The starting design is a nanobody against a bacterial shikimate kinase. Every structure here is computed, and every verdict on binding comes from a prediction rather than an experiment.

Target: MLAVGTPTGRRRGVWISLIGFMGSGKSTVASLLGERALLPVVDLDREIVRREGAGIGELFRSRGETGFRAAELAALNALAPDADLVVACGGGLVTTPAAVARLRASGCVIWLDAPWETLQTRLAAAAAAGDDRPLLAAGDWEAARALDGARRPLYARAADFRVRTDQTAPEVTARRALTRHVAWQRQRAAVGT

Starting nanobody: QVQLQESGGGLVQAGGSLRLSCAASGNTISSYSIGWYRQAPGKERELVAGIFTSGITFYADSVKGRFTISRDNAKNTVYLQMNSLKPEDTAVYYCAVAPEYGFFGGPNFSYWGQGTQVTVSS

Numbering is sequential along each chain, without an antibody scheme. The nanobody's CDR1 lies along target G64 to T66, CDR2 touches target E65 and L147, and CDR3 sets aromatic rings against target M22, I56, F60 and A144. Each candidate is made from the incumbent, the best design so far, and compared with it.

The first candidate changes Y to R at position 32 and E to Q at 100. Y32 rests on target G64, while E100 forms salt bridges with target R69 and R151. The pair seems to diminish predicted affinity sharply, and no reliable pose emerges. Losing either the ring or the charge could be responsible.

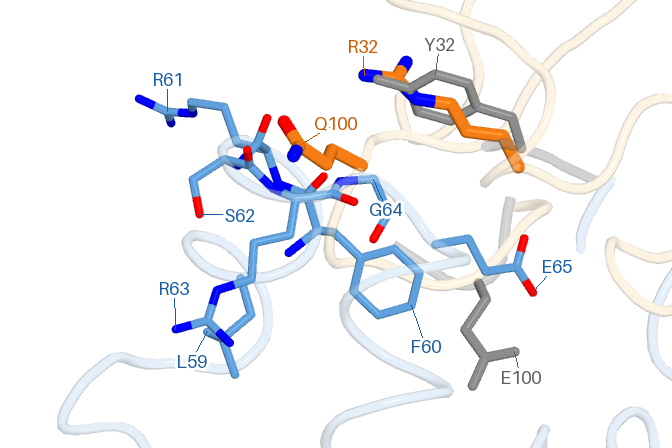
Y32R and E100Q overlaid on the starting pose near target F60 to E65, with old side chains gray, new ones orange and target residues blue. Here and below, any dashes link polar atoms that lie close in one sampled model; only those that persist from model to model count as bonds in the text.

Next come S to V at 31, Y to L at 32 and Y to N at 101. S31 hydrogen-bonds backbone to backbone with target E65 and T66, Y32 touches target G64, and Y101 touches target F60. This sequence is predicted to bind far more loosely. It cannot be placed with confidence, perhaps because both tyrosine rings are gone.

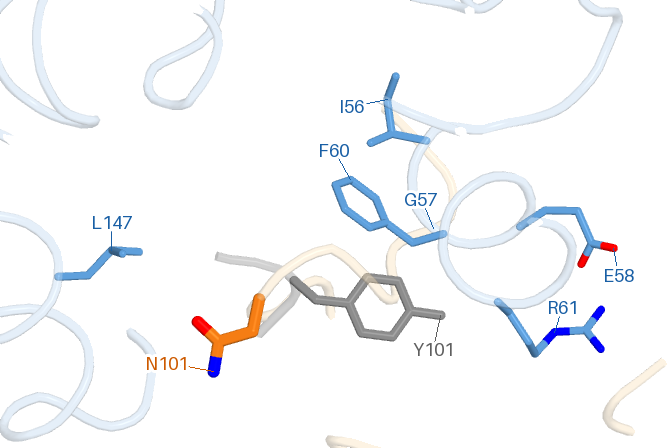
Y101N beside target I56, F60 and R61.

Another candidate has S to D at 31, S to E at 54 and I to F at 56. Of these, only S31 holds the target steadily, through its backbone. The modelled interaction is greatly strengthened, making this the incumbent. In a shifted pose, D31 keeps the backbone bonds and adds a hydrogen bond to target T66, E54 pairs with target R151, and F56 covers target L147 and A150. Putting idle CDR2 positions to work probably helps, though no substitution is isolated.

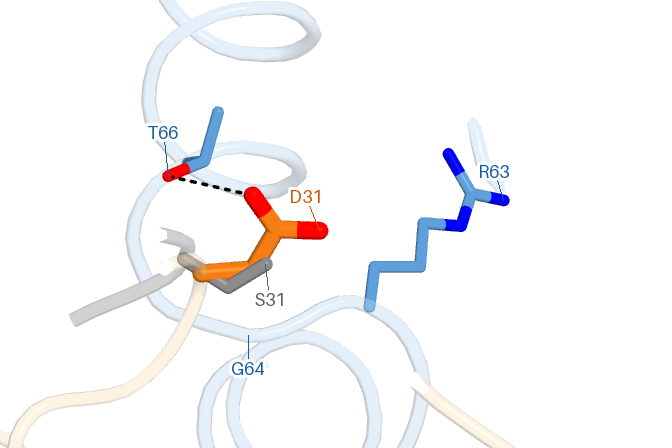
S31D beside target G64 and T66.

Now take D to S at 31, F to S at 56 and F to T at 104. The old residues touch target E65 and T66, L147 and A150, and M22, respectively. The prediction is a steep decline from the incumbent, with no dependable pose. Small polar side chains presumably cannot replace the rings' hydrophobic surface.

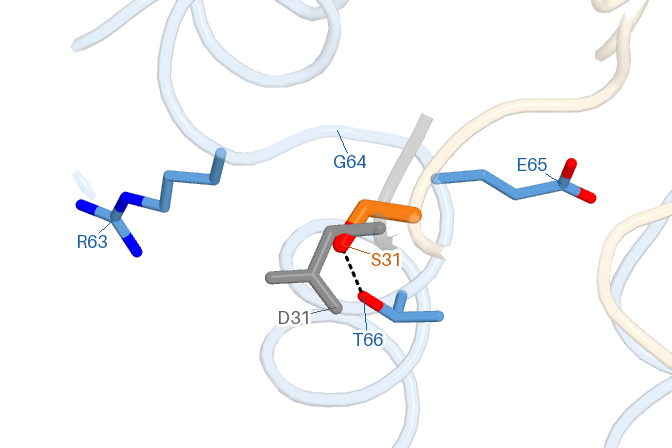
D31S beside target R63 to T66.

The following candidate makes F to L at 56, which covers target L147 and A150, and F to I at 103, which grazes target L136. The computed outcome is a loss. I103 finds target M22 and A144, but L56 retains only A150, suggesting that the larger ring suits that surface better.

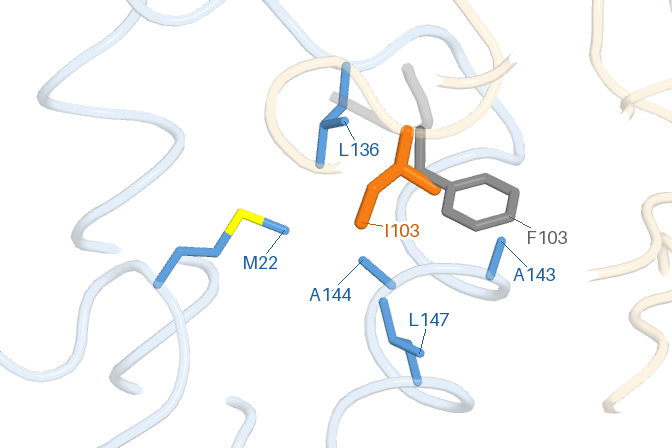
F103I among target M22, L136 and A144.

Consider Y to F at 32, Y to D at 101 and G to S at 105. In the incumbent, Y32 hydrogen-bonds to the backbone of target R61, S62 and G64, Y101 lies against target M22, I56 and F60, and G105 brushes target P134. The set is expected to weaken the interaction. As the pose moves, D101 pairs with target R69 and R151 and S105 bonds to target D140. These gains apparently cannot repay the lost Y32 hydroxyl bonds and Y101 packing.

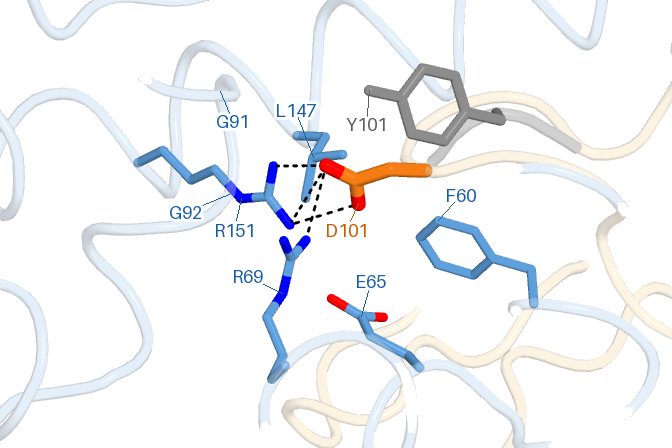
Y101D near target R69 and R151.

Then come V to I at 97, Y to I at 101 and F to S at 104. V97 has no stable contact, Y101 sits on target M22, I56 and F60, and F104 on target M22. Together they seem to lower predicted affinity. The pose shifts, I101 settles among target F21, L136, A143, A144 and L147, and S104 only skims target I56. Losing the ring at 104 may outweigh the new packing.

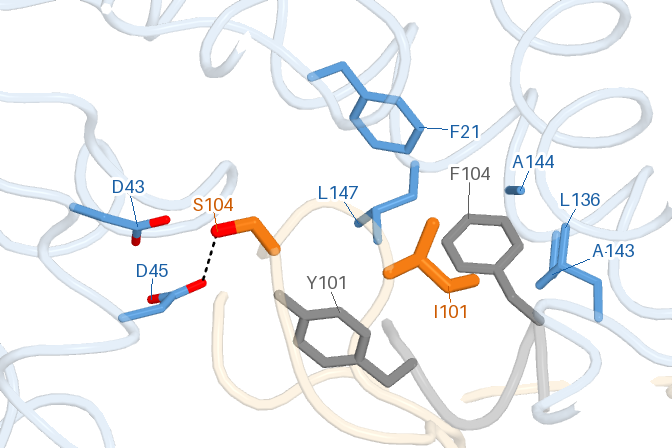
Y101I and F104S near target F21, L136 and A144, with the old binder overlaid on the new pose.

The next substitutions are A to R at 98, F to L at 103 and P to N at 107. F103 grazes target L136, and the others make no lasting contact. This sequence is predicted to bind more tightly and becomes the incumbent. R98 forms a salt bridge with target D140 and bonds to the backbone of target L135. It is the likeliest contributor, since L103 and N107 hardly engage the target.

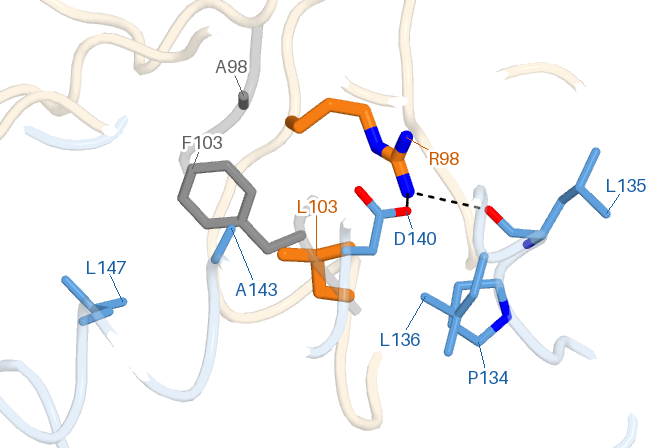
A98R and F103L near target L135, L136 and D140.

Take D to Q at 31, G to S at 105 and G to L at 106. D31 bonds to target E65 and T66, while the glycines brush target M22 and D132. The modelled interaction is much weakened. L106 reaches target I56 and F60, but Q31 loses T66. The loop may also miss the flexibility of glycine.

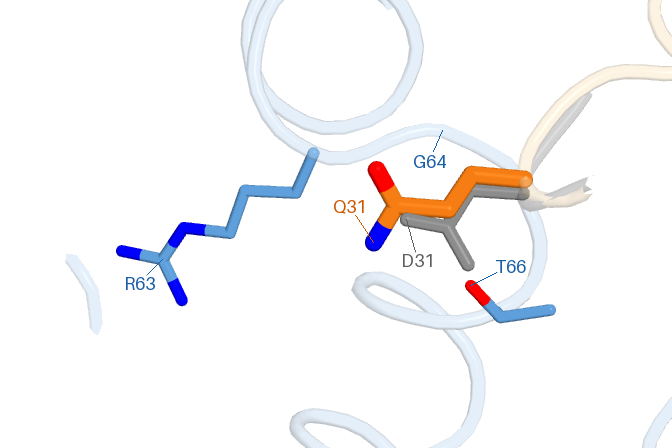
D31Q beside target G64 and T66.

Another candidate pairs F to W at 104, which rests on target M22, with S to D at 110, which has no steady partner. The prediction is a decline from the incumbent. W104 lies on target I56 and F60, D110 stays unengaged, and binder R45 loses its backbone bond to target A138. The contacts do not reveal which substitution is costly.

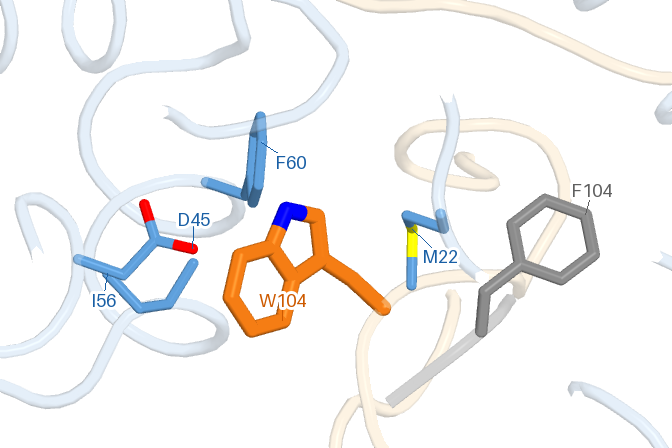
F104W near target M22, I56 and F60, with the old binder overlaid on the new pose.

Next are Y to F at 32, S to A at 33 and T to S at 53. Y32 bonds to the backbone of target R61, S33 bonds to target E65, and T53 leans on target E65 and T66. The computed outcome is a heavy loss, leaving no trustworthy pose. These conservative changes remove hydroxyls at 32 and 33 that probably help hold CDR1 in place.

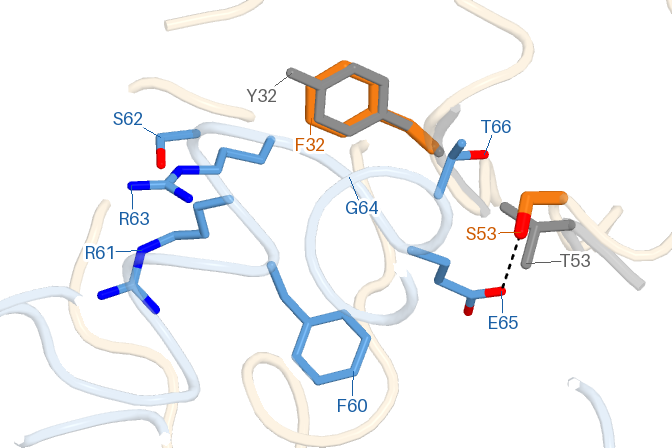
Y32F and T53S along target F60 to T66.

Now Y to E at 32 accompanies P to A at 99. Y32 engages target R61 and G64, and P99 presses on target F60 and E65. The pair is expected to weaken the interaction severely, and the pose is uncertain. An acid near target E65 and a less rigid CDR3 are both plausible causes.

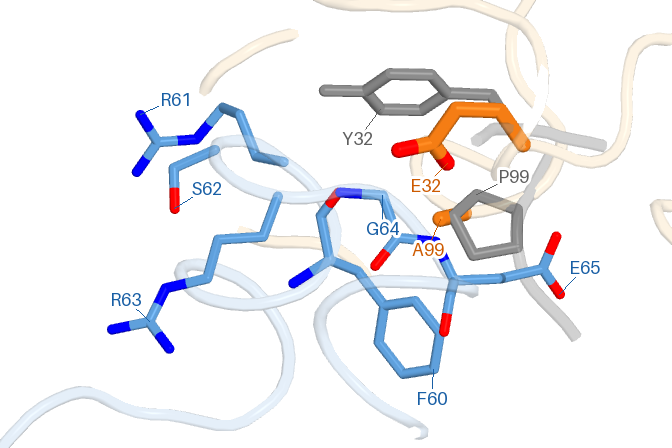
Y32E and P99A overlaid on the incumbent's pose near target F60 to E65.

The following candidate carries E to K at 54, Y to F at 101 and G to L at 106. E54 pairs with target R151, Y101 now lacks a steady partner, and G106 grazes target D132. The changes seem to diminish predicted affinity greatly. K54 only brushes target T95, F101 skims target M22, and L106 finds no partner. Replacing a salt bridge with a like charge is the probable cost.

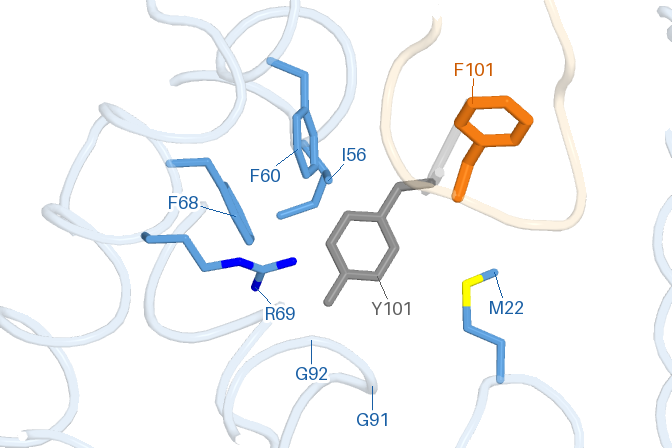
Y101F near target M22, I56 and F60.

Consider Y to P at 101, currently unengaged, with F to W at 104, which rests on target M22. This sequence is predicted to bind more tightly and becomes the incumbent. The pose shifts, with P101 nestling against target F21, M22, L123 and A144, and W104 against target P134, L136, W141 and A144. Tryptophan landed elsewhere in an earlier, losing candidate, so proline may shape the loop to deliver it here.

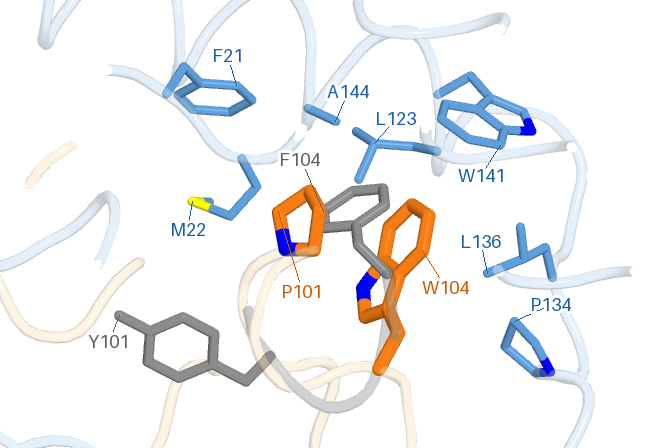
Y101P and F104W among target F21, M22, L123, P134, L136, W141 and A144.

Then come S to I at 33 and E to L at 54. S33 bonds to target E65, while E54 touches target T95 and pairs with R151. The modelled interaction is drastically weakened, with no credible pose. Hydrophobic side chains are probably poor partners for these charged residues.

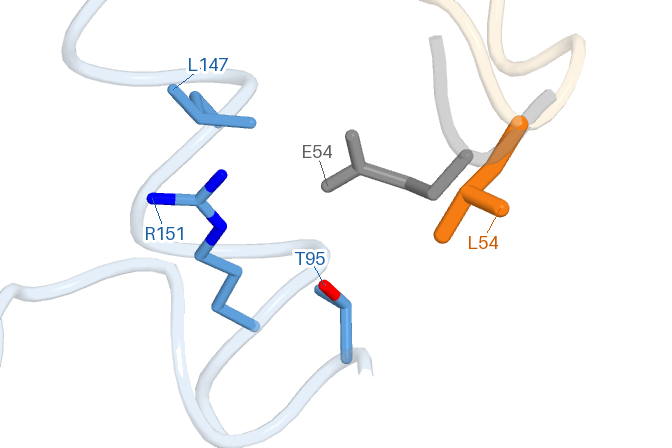
E54L near target T95, L147 and R151.

Take D to L at 31 with F to M at 58. D31 bonds to target E65 and T66, and F58 covers target E142, A143 and A146. The prediction is a large decline from the incumbent. L31 still touches T66 but loses its hydrogen bonds there, and M58 gives up A146. Either loss could contribute.

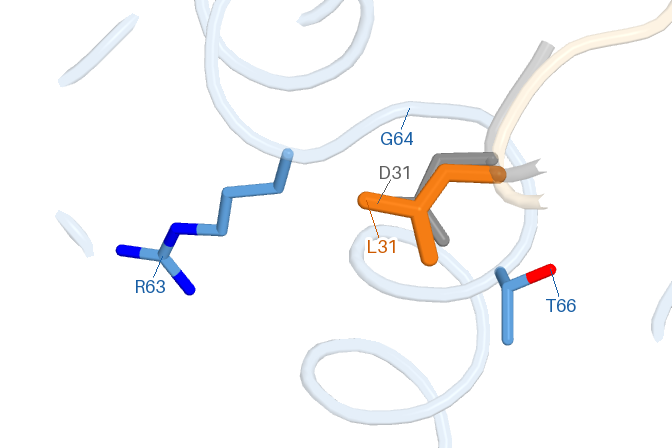
D31L beside target G64 and T66.

The best design overall, predicted with a confident interface to bind far better than the start, carries S31D, S54E, I56F, A98R, Y101P, F103L, F104W and P107N.

Final nanobody: QVQLQESGGGLVQAGGSLRLSCAASGNTISDYSIGWYRQAPGKERELVAGIFTEGFTFYADSVKGRFTISRDNAKNTVYLQMNSLKPEDTAVYYCAVRPEPGLWGGNNFSYWGQGTQVTVSS

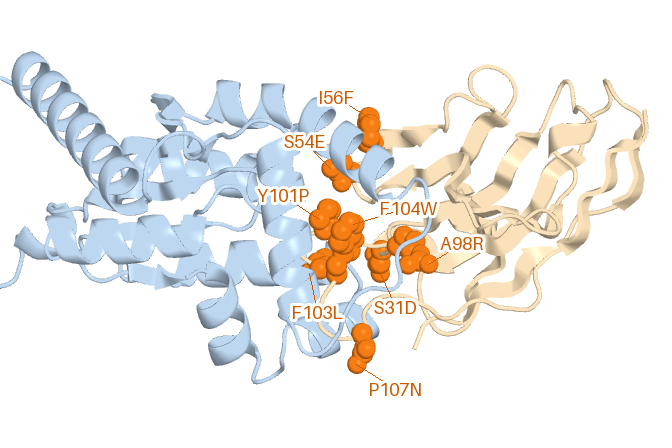
The final complex, with the target pale blue, the binder pale orange and the substituted side chains as orange spheres.

The predictions favor a binder that meets target R61 to T66 with hydrogen bonds, from aspartate at 31, tyrosine at 32 and serine at 33. They favor acids at 54 and 100 facing target R151 and R69, and arginine at 98 beside the target's L135 backbone. For hydrophobic packing, they favor phenylalanines at 56 and 58 along target E142 to A150, proline at 99 on target F60, and proline at 101 with tryptophan at 104 in the patch around target M22, L136 and A144. They disfavor stripping CDR1 of its polar groups, removing or reversing the acids, shrinking the rings at 56, 58 and 104, and putting leucine at 106. Because the substitutions always came in groups, each of these preferences remains an inference.